Reading the interface of a minibinder for an N-acetyltransferase

The target, an actinomycete N-acetyltransferase: MVPSFPSLIVTIDQELVASEVRQGDEEVLVAACTDATTRLWLPLPDPYTPELAREWCAAIAPAMRTAGTGLVLAVREHGDMVANIDAKRVDWRARTCELSYWTAPHARGRGILPRALRAIAESLIRELGFERIELRIAPKNAASLRVAEKAGFLREGTARNAGFTDAGRNDLVIWSLIPEDL

The starting minibinder, 69 residues long: MSDDREPYIPLKINEDFAVLVQAYRDDDGEIRFNVAYIEYRSSGSPSSRSIKWFPDATLDELVDFLKEL

Predicted starting complex, target first:
Amino acid sequence: MVPSFPSLIVTIDQELVASEVRQGDEEVLVAACTDATTRLWLPLPDPYTPELAREWCAAIAPAMRTAGTGLVLAVREHGDMVANIDAKRVDWRARTCELSYWTAPHARGRGILPRALRAIAESLIRELGFERIELRIAPKNAASLRVAEKAGFLREGTARNAGFTDAGRNDLVIWSLIPEDL
Amino acid sequence: MSDDREPYIPLKINEDFAVLVQAYRDDDGEIRFNVAYIEYRSSGSPSSRSIKWFPDATLDELVDFLKEL
Repeated sequence: MVPSFPSLIVTIDQELVASEVRQGDEEVLVAACTDATTRLWLPLPDPYTPELAREWCAAIAPAMRTAGTGLVLAVREHGDMVANIDAKRVDWRARTCELSYWTAPHARGRGILPRALRAIAESLIRELGFERIELRIAPKNAASLRVAEKAGFLREGTARNAGFTDAGRNDLVIWSLIPEDL
Repeated sequence: MSDDREPYIPLKINEDFAVLVQAYRDDDGEIRFNVAYIEYRSSGSPSSRSIKWFPDATLDELVDFLKEL
């Protein structure tokens, strides 16, 4: 028996809400996933096409949710997608997962991610029974490390040579949030 | 026009990746597959999501892809 994610809606504050990516998000996704700053840290397909974005929103993301392998959330300000936060590496027996995140290019520099990341992690813990929410961040990715800290995650240490990308192998700084932290 | 496509379903899932497959019939009645390979390995970026999307694969192409995993 493998659980799956519901259609989760997370109220972050009076202006921000998170919900699954949907039709209409494709332009933000294409812009973000084509953007050089985003691609500095993300190994994304080249080119990232509108056709892929449509399939992602309409079919692939919902399939990941119903299969329980992942959850792809858009952070929305008045309906406008301003950030993405998704769950991956989901273990339903252990009730653990990893979160990953980025800010849309047009919304950078506004402090959106720390609040959104915290609210989503809390919802996973309180509403879905997760026992551990994890972040894995390259030591040189100072912006992402600061988001983790501002969101109130606990830094646990460095997993040596745990990261592997097209750019090579790297360490990962491990951060966590657990029910006792709420 | 038609949203009659079968949903993507998981064919293989582990800590490092997921393979989701959607089967459909093309206009000539042949069975085809859209294949989504989703990489979960952590890159050190908080958005280390990678996807490879192989639309319109034949059965032989799907089998060959699965053999390389």

The site includes a helical face of the target carrying E55, W56, I60 and M64, strands bearing D86, K88, E98 and W102, and nearby loops. All structures and binding effects here are computed estimates that only experiments could confirm. Replacements always refer to the binder.

Is pairing I38D with W53K a predicted gain, a loss or neutral? A large loss. Before, I38 rests against target M64, and W53 against target E51, L52 and E55. The variant cannot be placed reliably, perhaps because charged groups suit these nonpolar contacts poorly.

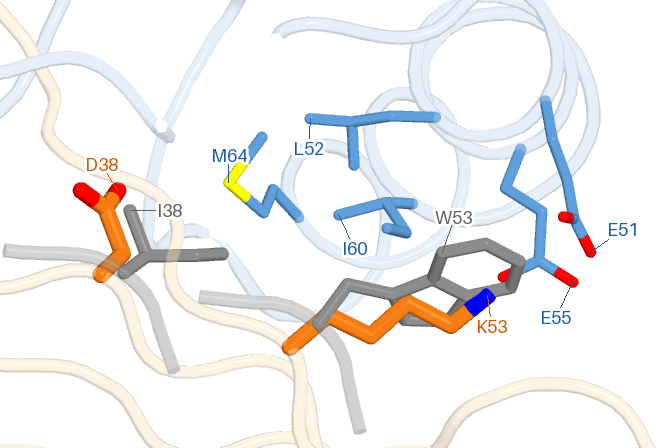
W53K and I38D near target E51, L52, E55, I60 and M64, with old side chains gray, new ones orange and target residues blue. Here and below, any dashes link polar atoms that lie close in one sampled model; the description keeps to bonds found in a majority of the models.

Is it true that L20I with S42G changes predicted binding very little? False; it deteriorates. Position 20 trades target A63 and M64 for I60. Glycine at 42 gives up serine's hydrogen bond to target E98 and contact with R136, and only grazes F164. Either change could be responsible.

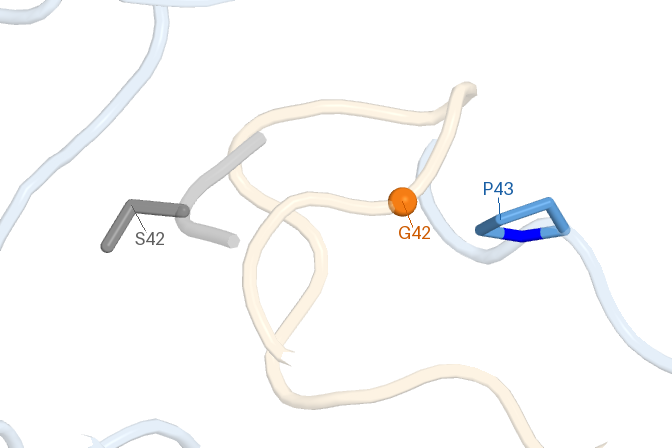
S42G near target P43, with the old binder overlaid on the new pose.

Do E15Q and I51V bring stronger predicted binding? Yes, much stronger, and both are carried forward. E15 only brushes target R89, whereas Q15 lies against it and hydrogen-bonds to the backbone of target V90, a bond that suits an amide. The smaller V51 keeps target W56 but releases P45 and I60. The credit cannot be divided.

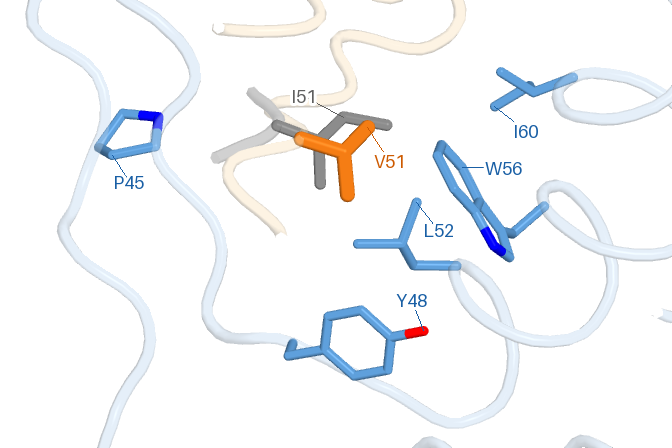
I51V among target P45, Y48, L52, W56 and I60.

Is S48P with F54K a predicted gain, a loss or neutral? A gain, and both join the running best. S48 scarcely reaches target K88 and S100, while proline nestles against target A32, C33 and W102. K54 loses phenylalanine's contacts with target L42 and L44. The nonpolar ring's new fit may outweigh that loss, helped by binder I38 reaching target W56 and I60.

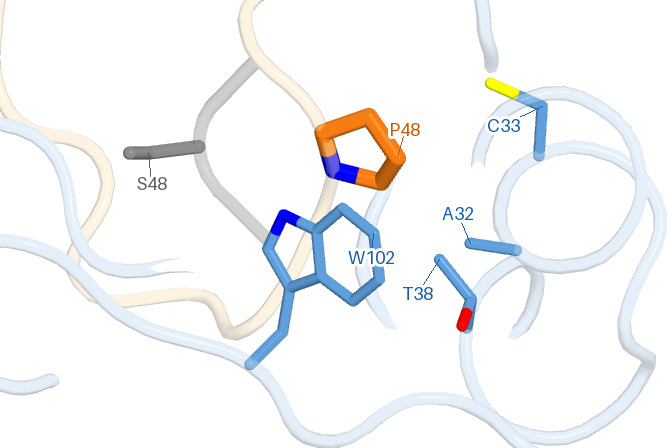
S48P near target A32, C33, T38 and W102, with the old binder overlaid on the new pose.

Is it true that Q22K with R49D leaves predicted binding much as it is? False; it deteriorates. K22 turns a faint contact with target E55 into a salt bridge. But D49 drops arginine's salt bridge to target D86, hydrogen bond to S100 and packing against W56 and K88, and the binder shifts. An acid probably cannot stand in beside D86.

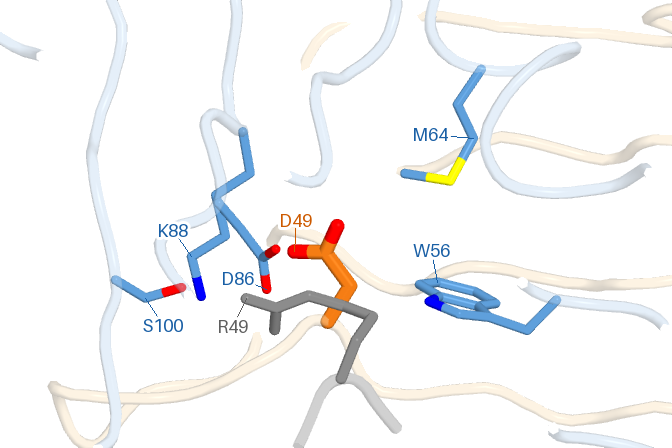
R49D near target W56, D86, K88 and S100.

Do P46S and S47P strengthen predicted binding? No, it weakens sharply. Position 46 leaves target W41 and N141 for Y101, and P47 firms up a marginal contact with target W102. Binder S42 loses its hydrogen bond to target R136. Moving a rigid proline along the loop may unsettle its shape.

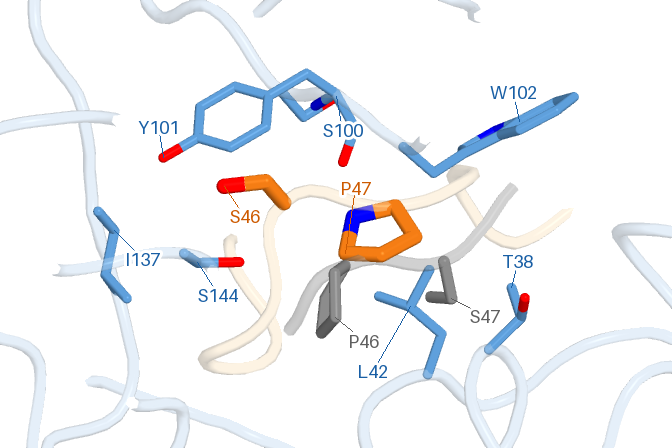
P46S and S47P near target Y101 and W102, with the old binder overlaid on the new pose.

Is Y8I with V51H a predicted gain, a loss or neutral? A large loss, with no dependable placement. Y8 hydrogen-bonds to target E55 and covers A59 and I60, while V51 meets target L52 and W56. Isoleucine lacks the hydroxyl, and histidine may be too bulky or polar for valine's spot.

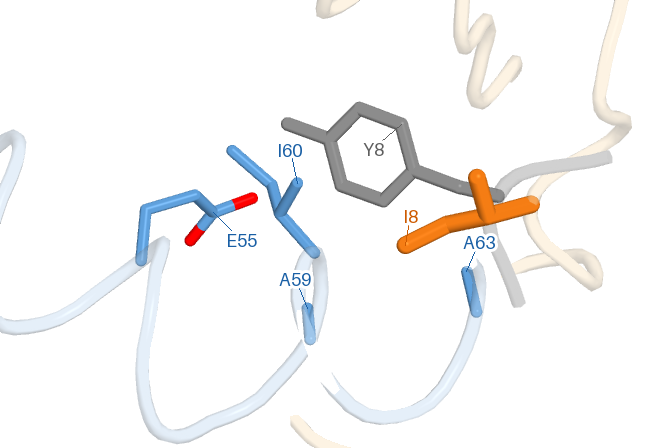
Y8I near target E55, A59, I60 and A63, with the variant overlaid on the earlier pose.

Is it true that A18L with P48M hardly alters predicted binding? False; it deteriorates greatly. L18 adds target M64 to alanine's contact with T69, but M48 keeps only target C33, losing A32 and W102. Binder Q15, L20 and I38 also lose contacts, suggesting that the extra bulk disturbs the fit.

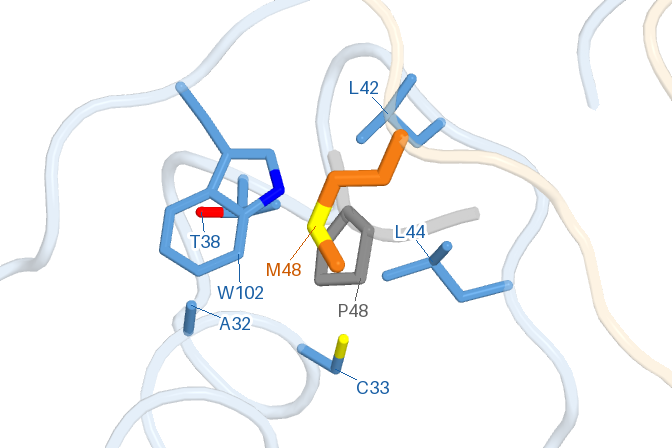
P48M near target A32, C33 and W102.

Do N34Q and I38L give stronger predicted binding? No, it is far weaker, and the pose becomes uncertain. N34 only skims target E55, whereas I38 sits against target W56, I60 and M64. Isoleucine's branching may suit this strand position better, but the contacts do not explain so large an effect from such mild replacements.

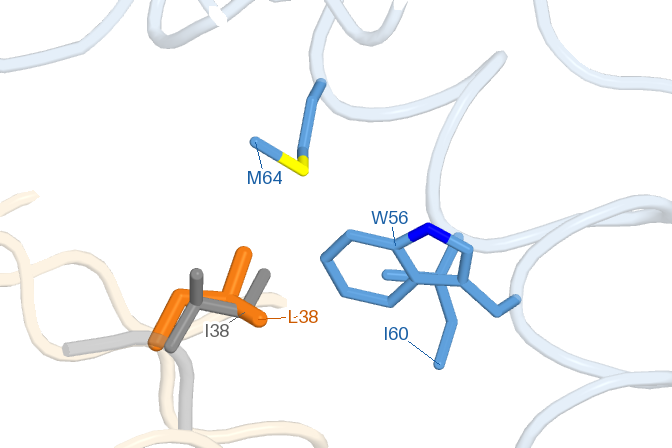
I38L beside target W56, I60 and M64.

Is N34H with Y40W a predicted gain, a loss or neutral? A large loss. Position 34 still just grazes target E55. Y40 hydrogen-bonds to the side chain and backbone of target T69 and touches M64 and K88, whereas W40 lies against target K88 and R89 without those bonds, and the binder moves. The missing hydroxyl is a plausible cause.

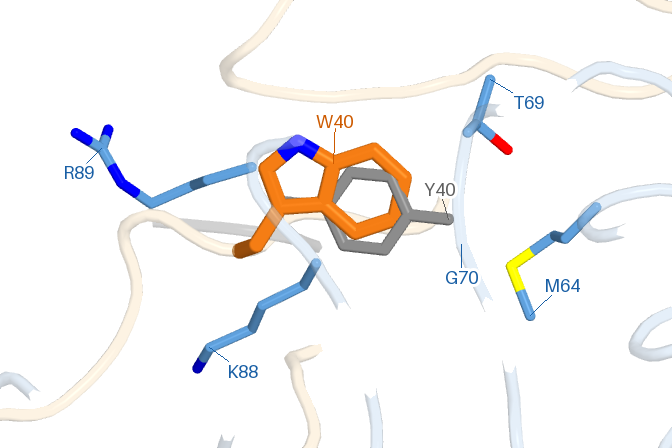
Y40W near target M64, T69, K88 and R89.

Is it true that S43D with W53Y makes little difference to predicted binding? False; it falls steeply, and no reliable pose emerges. S43 touches target L42 and bonds through its backbone to N170, and W53 spans target E51, L52 and E55. Either the new charge or the smaller ring could be at fault.

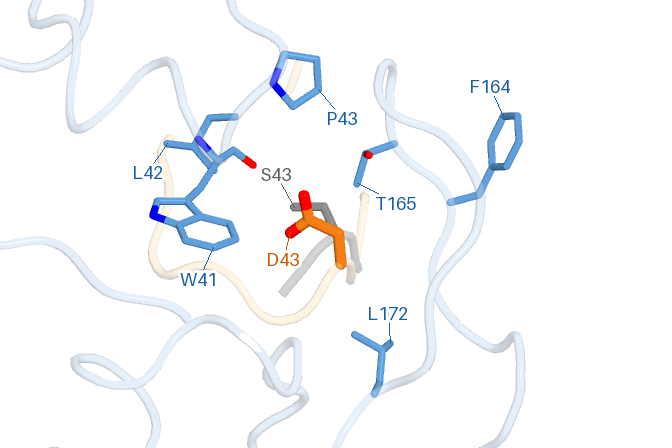
S43D near target W41, L42, F164 and L172.

Do N34D and R49E improve predicted binding? No, it weakens. D34 turns a faint contact into a like-charge encounter with target E55, and binder R5 loses its salt bridge there. E49 holds none of arginine's contacts, including target D86. Both acids likely suit these acidic surroundings poorly.

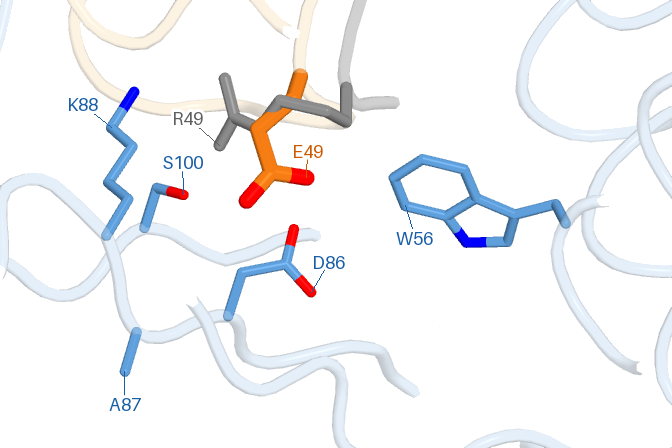
R49E near target W56, D86, K88 and S100.

Is Y40R with P46L a predicted gain, a loss or neutral? A large loss. R40 exchanges tyrosine's bonds and packing around target T69 for a hydrogen bond to the V90 backbone. L46 keeps target W41 but not N141. Binder R49 also loses target D86, so the disturbance seems to spread along the loop.

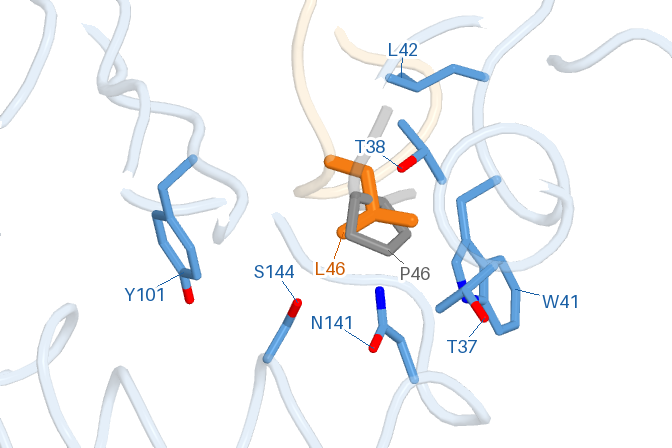
P46L near target W41, Y101, N141 and S144.

Is it true that R5L with P48N changes predicted binding very little? False; it deteriorates. Leucine cannot keep arginine's salt bridge to target E55. N48 leaves target A32, C33 and W102 and only brushes L42, K88 and S100. Either loss could account for the decline.

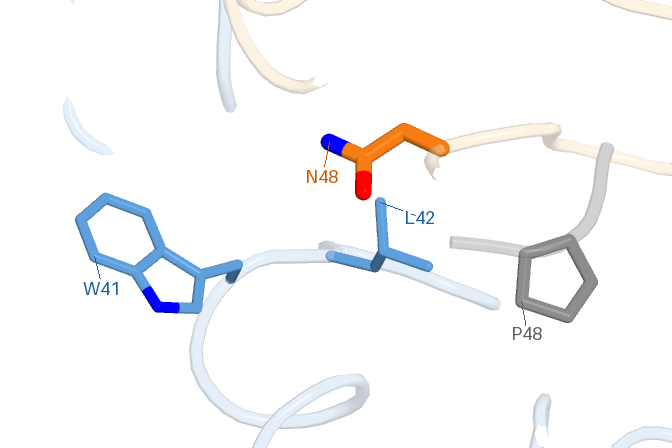
P48N near target W41 and L42, with the old binder overlaid on the new pose.

Do P46V and V51I bring stronger predicted binding? No, it weakens. Position 46 moves from target W41 and N141 to Y101 and W102. I51 adds target P45 and I60 to valine's L52 and W56, but binder I38 loses target W56 and I60. The isoleucines may compete for the same surface.

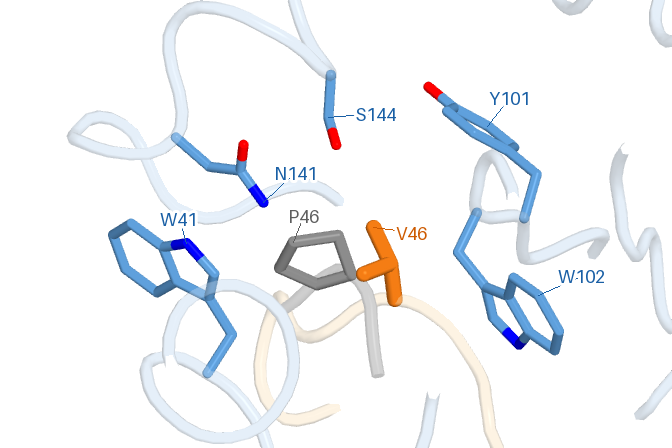
P46V near target W41, Y101, W102 and N141.

Is S43D with P46Q a predicted gain, a loss or neutral? About neutral, so the running best stays. D43 keeps the backbone bond to target N170 but loses L42. Q46 leaves target W41 and N141, settles against S100, Y101 and S144, and hydrogen-bonds to the backbones of Y101 and R136. This may offset binder S42's lost bonds to target E98 and R136. Since D43 is tolerated here, W53Y becomes the likelier cause of that earlier pair's loss, though Q46 could be compensating.

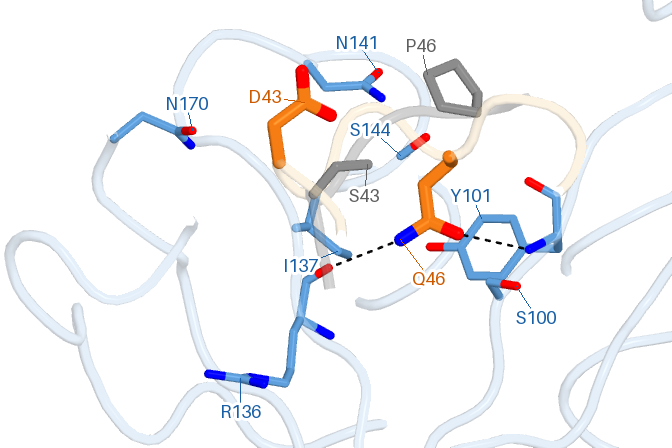
P46Q and S43D near target S100, Y101, R136, S144 and N170.

The best design overall carries E15Q, S48P, I51V and F54K. It is predicted to bind far better than the start, with a confidently modelled interface.

Its sequence: MSDDREPYIPLKINQDFAVLVQAYRDDDGEIRFNVAYIEYRSSGSPSPRSVKWKPDATLDELVDFLKEL

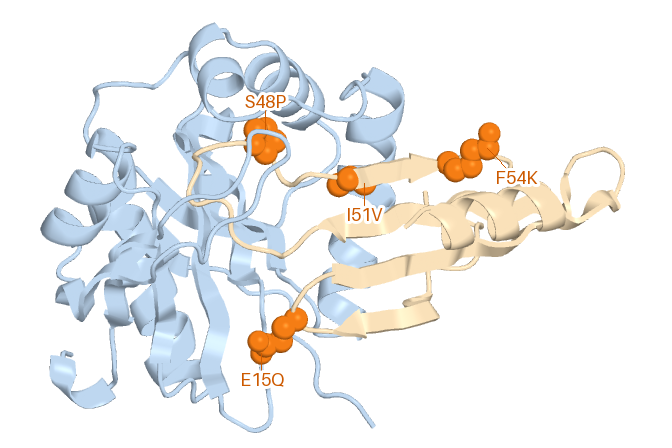
The whole final complex, with the target pale blue, the binder pale orange and side chains that differ from the start as orange spheres.

Because the replacements come in pairs, preferences at single positions remain inferences. Along the target's helical face, the predictions favor nonpolar binder side chains of fitting size: L20, I38, the small V51 and the broad W53, with Y8 and R5 engaging target E55. Around the target's strands and loops, they favor binder Y40 for its bonds to T69, S42 for E98 and R136, P48 against A32, C33 and W102, R49 opposite D86, and Q15 by R89 and V90. Binder position 46 appears to accept proline or, alongside D43, a hydrogen-bonding glutamine. The predictions argue against acids facing target E55 or D86, charges in place of binder I38 and W53, extra bulk at binder positions 18, 48 and 51, and giving up the tyrosine at 40.